Q: The target is a ferrous iron transporter FeoA-like domain-containing protein from Acidithiobacillus, with this sequence: MTQVLSPHRLSSARAGEQVEICAIQTSAQERRRLLGLGLRPGCLAQICQGPNAQGAVLQIGSVRIALGRPWLESIAVRRFGGPTLKAGNRQDD

The binder is a nanobody that starts as: QVQLVESGGGVVQPGRSLRLSCAASGFTSGVVSMGWYRQAPGKQRELVASIFTDSGRANYADSVKGRFTISRDNSKNTMYLQMNSLKPEDTAVYYCAKEVYTYTDDAVRWGQGTQVTVSS

This is the structural model for those sequences.
Amino acid sequence: MTQVLSPHRLSSARAGEQVEICAIQTSAQERRRLLGLGLRPGCLAQICQGPNAQGAVLQIGSVRIALGRPWLESIAVRRFGGPTLKAGNRQDD
Amino acid sequence: QVQLVESGGGVVQPGRSLRLSCAASGFTSGVVSMGWYRQAPGKQRELVASIFTDSGRANYADSVKGRFTISRDNSKNTMYLQMNSLKPEDTAVYYCAKEVYTYTDDAVRWGQGTQVTVSS
């Protein structure tokens, strides 16, 4: 049985998260520019700042990329499973 | 319509290996990546391994890196997850998935799941 779910957009990520870039659904010219900076499907990006009204700053390898707010809705992302949040007084998980 | 069918799950002792298979029927344009997710009781479904169609690039969750390997056999339209050195915390239902991205349609297509249980 197949279940259909919408992927997340970069705008829904939070600072401190690592996301996998799934697709860049911009104009061809914009996509080529982002690819030249190292933002491509399959790369892992750390969210360093934002998302907020000014956009977001991503780190991909040793490179940081500043993206303006309009771009955040055009980049599909997902999160890998990793260490769960652990806190002595939290019940989540 | 794309249909995904997982197989290869089972019950094994810690330290053993399993190989999961995901057979896909039907072809769709716009498929960008395929992956394996898992869901343990009481936990959210989590992505553990991915592979991208164009580049063949694979990524892994930290908890499985070095132990799990994702691969594709395009001639058989099949994706695999080789799971080595299995631990009790790997116990979960494993789902294969295809990710489709177009201008008008973003979707994840899921299989039915296959149970993997690692217990002594």

Where does it sit on the target?

A: It covers the target's strands around E20, C22 and R78, the neighboring loops around P41 and F80, and the N-terminal segment. All structures here are computed, and every effect on binding reflects a calculated interface score rather than an experiment.

Q: What does D106A in CDR3 do?

A: Predicted affinity is higher, and the mutation is carried forward. Aspartate forms a salt bridge with target R9 and a hydrogen bond with Q25. Alanine gives these up but stays against target P7, and the pose shifts, pairing its backbone with that of target L5. The new fit may outweigh the lost polar contacts.

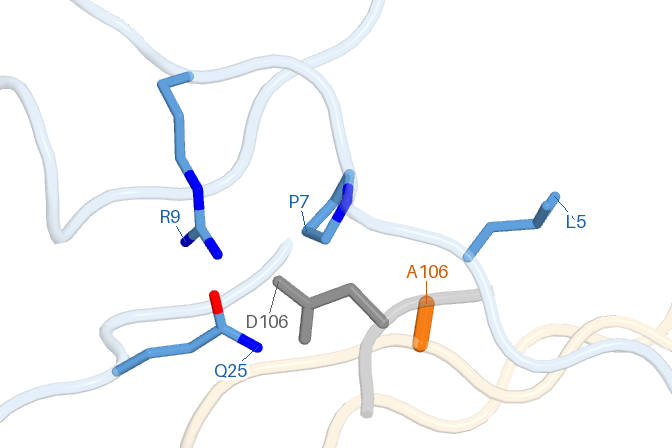
D106A near target L5, P7, R9 and Q25, with the old side chain gray, the new one orange and target residues blue. The close-ups each come from a single predicted structure, whose polar contacts are dashed; a bond that most other predictions lack is treated as absent in the text.

Q: And E99K, in the same loop?

A: It is far inferior by the score. Glutamate makes a salt bridge with target R78, whereas the mutant cannot be placed reliably. Lysine probably turns that attraction into repulsion.

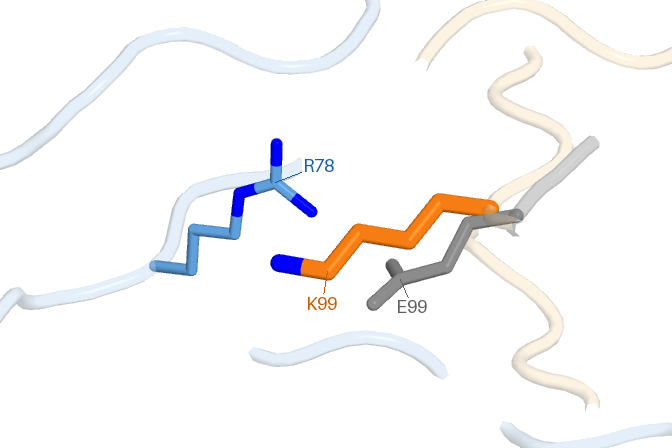
E99K laid onto the earlier pose, beside target R78.

Q: How about Y101L+T104L, also in CDR3?

A: The pair underperforms badly in silico. Binder Y101 lies against target P7, C22, A23 and A76, and binder T104 has a backbone hydrogen bond to target R9. No dependable pose emerges with the leucines. Losing the broad aromatic ring is a plausible cause, but neither mutation is isolated.

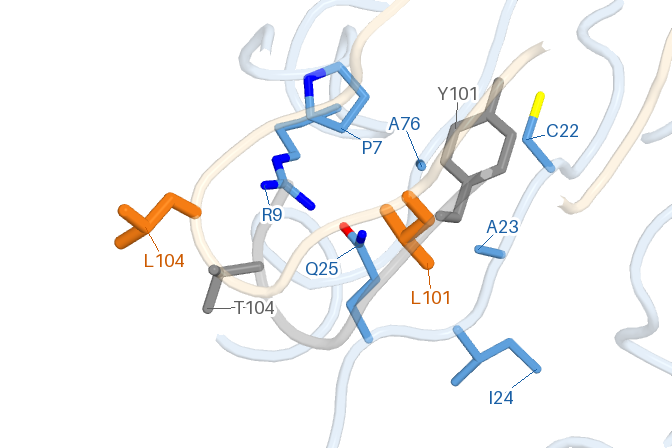
Y101L+T104L overlaid on the earlier pose, with target P7, R9, C22, A23 and A76.

Q: What happens with F52D in CDR2?

A: Predicted affinity is much lower. Phenylalanine covers target E20, C22, P41 and G42, while the mutant's placement is uncertain. Aspartate removes that nonpolar cover and would probably bring a negative charge close to target E20.

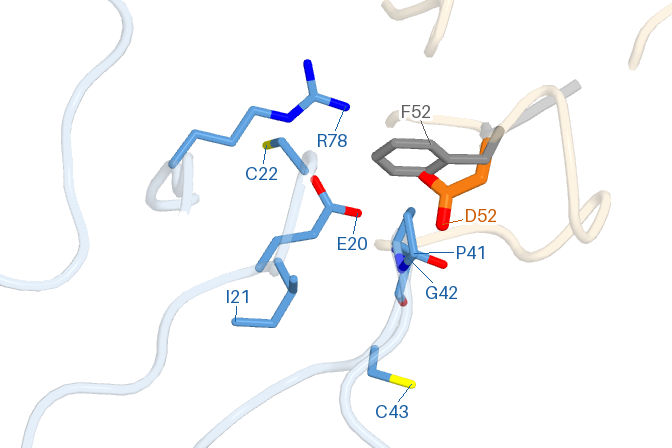
F52D superimposed on the earlier pose, among target E20, C22, P41 and G42.

Q: And F52H?

A: It is inferior by the score to the best design so far, though less so than F52D. Histidine still rests on target P41 and G42 and hydrogen-bonds to E20, but loses the packing against E20 and C22. A polar bond apparently cannot replace phenylalanine's fuller coverage.

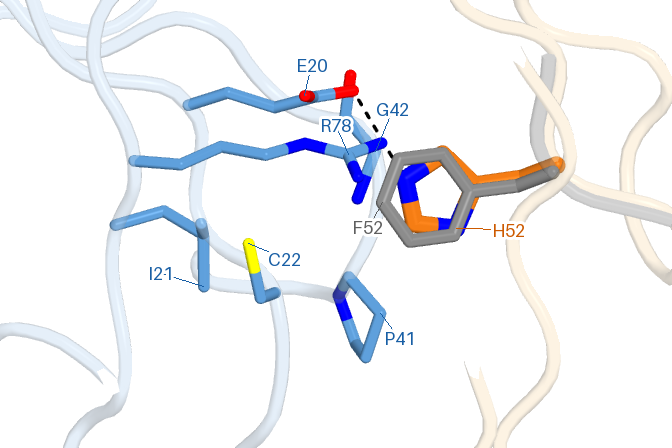
F52H with target E20, C22, P41 and G42.

Q: How does N59Y, further along CDR2, fare?

A: It is computed to be strongly unfavorable. Asparagine hydrogen-bonds to target E20 and the G42 backbone while nestling against L44 and F80. Tyrosine yields no trustworthy pose, perhaps because it is too bulky to reproduce those bonds.

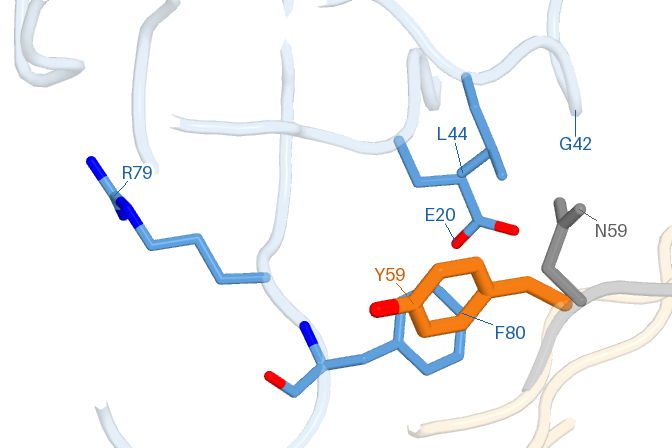
N59Y laid onto the earlier pose, near target E20, G42, L44 and F80.

Q: What about V31I+R109N, in CDR1 and CDR3?

A: This mutant outperforms the best design so far in silico, so both mutations join D106A. Valine touches target P41, and the larger isoleucine also reaches A23. Asparagine hydrogen-bonds to target T2, as arginine does, and adds packing there. Binder Y103 also gains contact with target R31. A closer fit may explain the gain, but neither mutation can be credited alone.

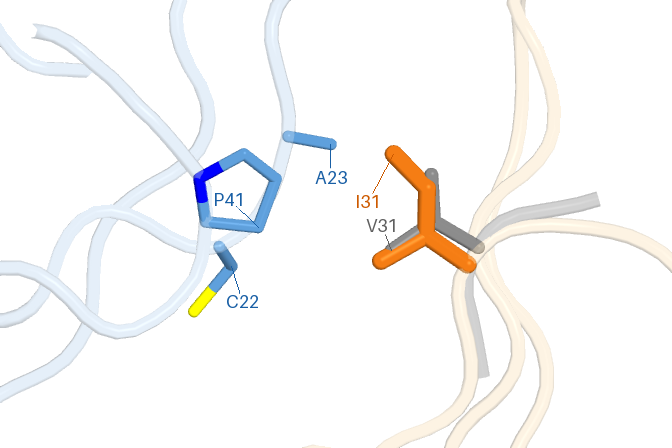
V31I beside target C22, A23 and P41.

Q: What does R57L in CDR2 do?

A: Predicted affinity is lower. Both side chains contact target G42, and leucine removes a positive charge near target R40, which might have been expected to help. The local contacts don't explain the result, although binder Y103 does lose its hold on target R31.

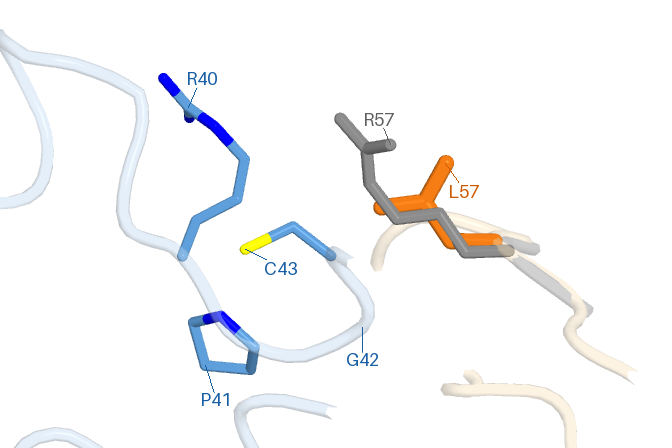
R57L next to target R40 and G42.

Q: And S33L in CDR1?

A: By the score, it is far inferior. Serine hydrogen-bonds to target R78, while leucine only presses against R78 and C22. Binder I31 and F52 lose contact with target P41 and E20, respectively, suggesting that the added bulk also disturbs its neighbors.

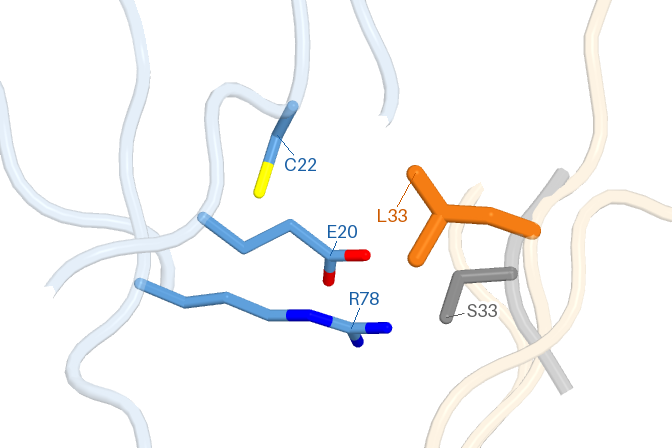
S33L with target E20, C22 and R78.

Q: How does R57E+N59W in CDR2 compare?

A: It underperforms by a wide margin in silico. Binder R57 sits on target G42 near R40, and binder N59 bonds to target E20 and G42, but the mutant has no reliable pose. Glutamate might suit target R40, while tryptophan may be too large, as inferred for tyrosine. Their effects cannot be separated here.

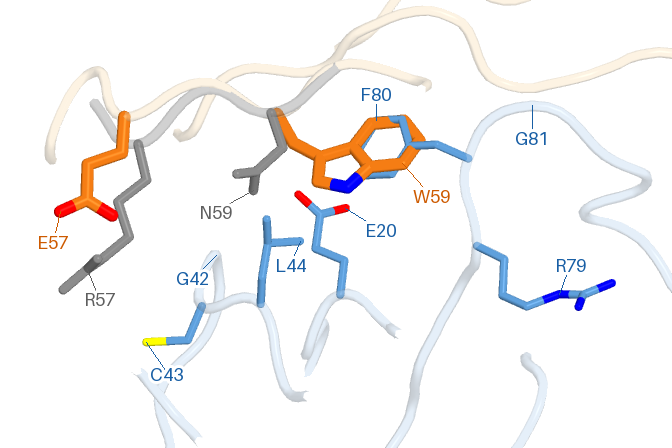
R57E+N59W overlaid on the earlier pose, with target E20, G42, L44 and F80.

Q: What comes of A107Y in CDR3?

A: It is computed to be favorable and becomes part of the best design so far. Alanine only grazes the target's N-terminal segment, whereas tyrosine lies against T2 and V4, plausibly covering surface that a methyl group cannot reach. Binder N109 gains a hydrogen bond to the target M1 backbone, although binder W110 loses its bonds to target M1 and Q3.

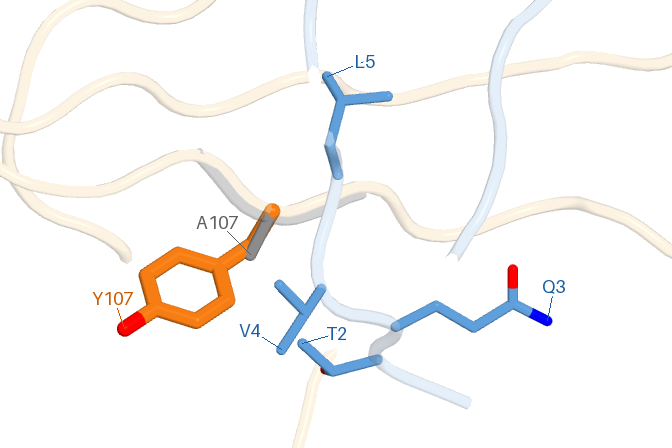
A107Y alongside target T2, Q3, V4 and L5.

Q: And S50F in CDR2?

A: Predicted affinity is far lower. Serine hydrogen-bonds to target E20 and touches F80, while phenylalanine leans on R78 instead. Binder framework residue L47 also loses its backbone bond to target G81, so the ring may be wedging the surfaces apart.

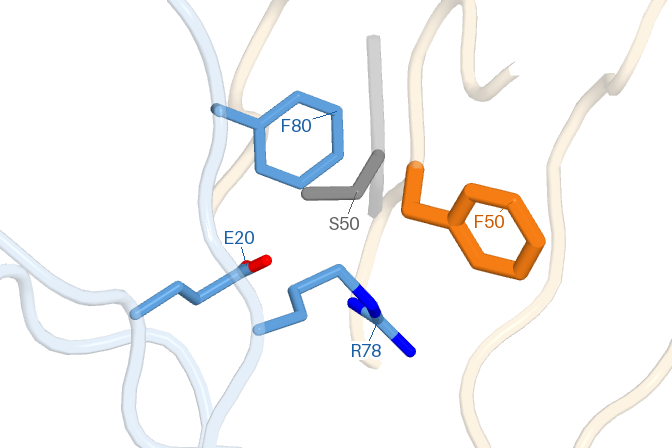
S50F among target E20, R78 and F80.

Q: What about N109Y in CDR3?

A: This mutant is inferior by the score. Tyrosine keeps contact with target T2 but lacks asparagine's hydrogen bonds to T2 and the M1 backbone. The compact amide seems better shaped for these polar groups.

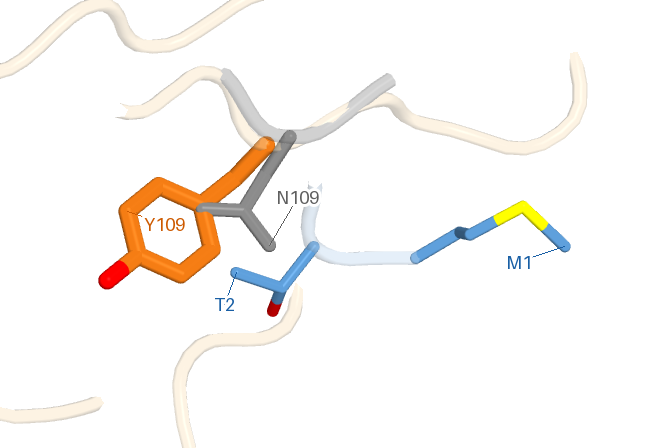
N109Y beside target M1 and T2.

Q: How does the adjacent pair Y107S+V108T do?

A: It is computed to be highly unfavorable. Tyrosine covers target T2 and V4, whereas serine scarcely reaches the target. Threonine keeps valine's backbone bond to target Q3 but not its packing against L5, and binder E99, Y101 and A106 lose their packing there too. Reduced nonpolar contact is the likely cost, with each mutation's share unknown.

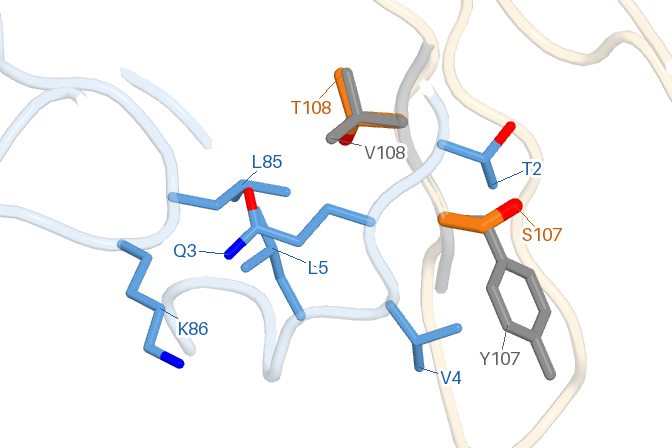
Y107S+V108T along target T2, Q3, V4 and L5.

Q: And Y103N in CDR3?

A: Predicted affinity is essentially unchanged, and tyrosine stays. In the best design so far it only brushes target Q25 and R31, while asparagine hydrogen-bonds to R31. A bond at the rim may add little because water competes for it.

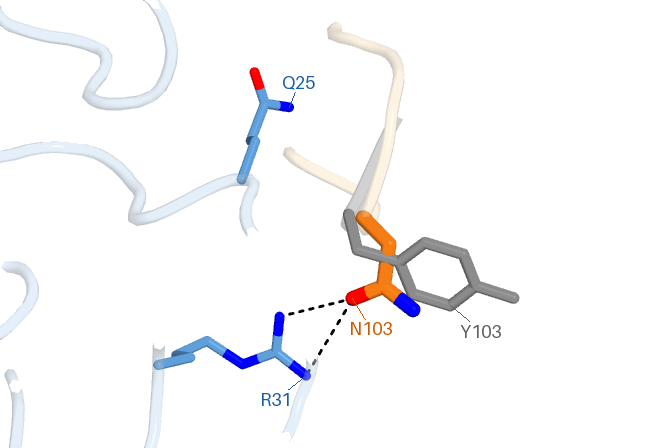
Y103N near target Q25 and R31.

Q: What does Y101W, in the same loop, do?

A: It underperforms severely in silico. Tyrosine touches target L5, P7, C22, A23 and A76. Tryptophan retains P7 and C22 but trades the rest for target R78 and L85, and binder E99 and A106 no longer pack against target L5. The site seems to need a particular shape, beyond simply an aromatic ring.

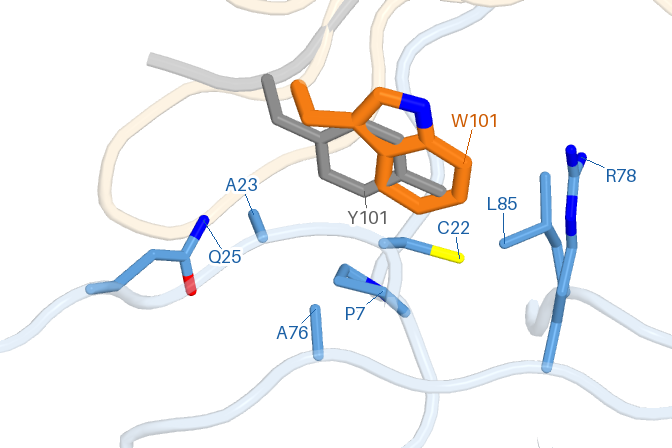
Y101W among target P7, C22, A23, A76, R78 and L85.

Q: Which design is best overall?

A: The one carrying V31I+D106A+A107Y+R109N, which is far superior to the start by the score and has a confidently predicted interface. Its sequence is: QVQLVESGGGVVQPGRSLRLSCAASGFTSGIVSMGWYRQAPGKQRELVASIFTDSGRANYADSVKGRFTISRDNSKNTMYLQMNSLKPEDTAVYYCAKEVYTYTDAYVNWGQGTQVTVSS

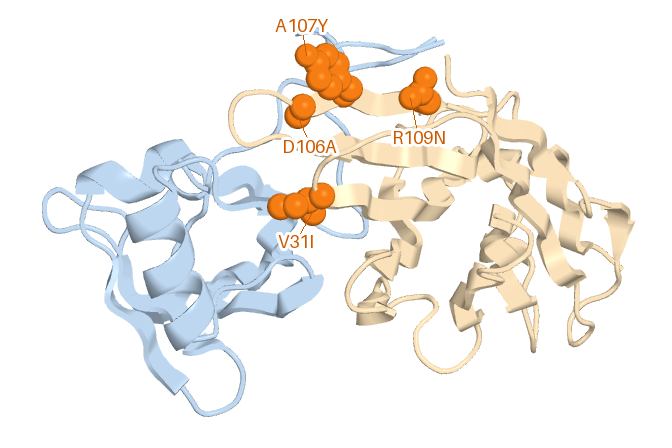
The whole final complex, with the target pale blue, the binder pale orange and side chains that differ from the start as orange spheres.

Q: What does this target want from a binder?

A: The predictions favor a closely fitted polar center: binder E99 and S33 facing target R78, and small hydrogen-bonding side chains, binder S50 and N59, facing target E20. Beside them they favor aromatic cover, with binder F52 over target C22 and P41, and binder Y101 on the nonpolar patch around target P7 and A23. Binder R57 is preferred to leucine, while position 103 appears more tolerant.

Along the target's N-terminal segment, they favor backbone pairing and nonpolar contact from binder A106 and V108, plus a broad ring at 107. Hydrophobic I31 and compact, polar N109 in the binder are favored as a pair.

They argue against bulk at binder positions 33, 50 and 59, positive charge at 99, negative charge at 52, a larger ring at 101, and mutations that loosen the packing around target L5.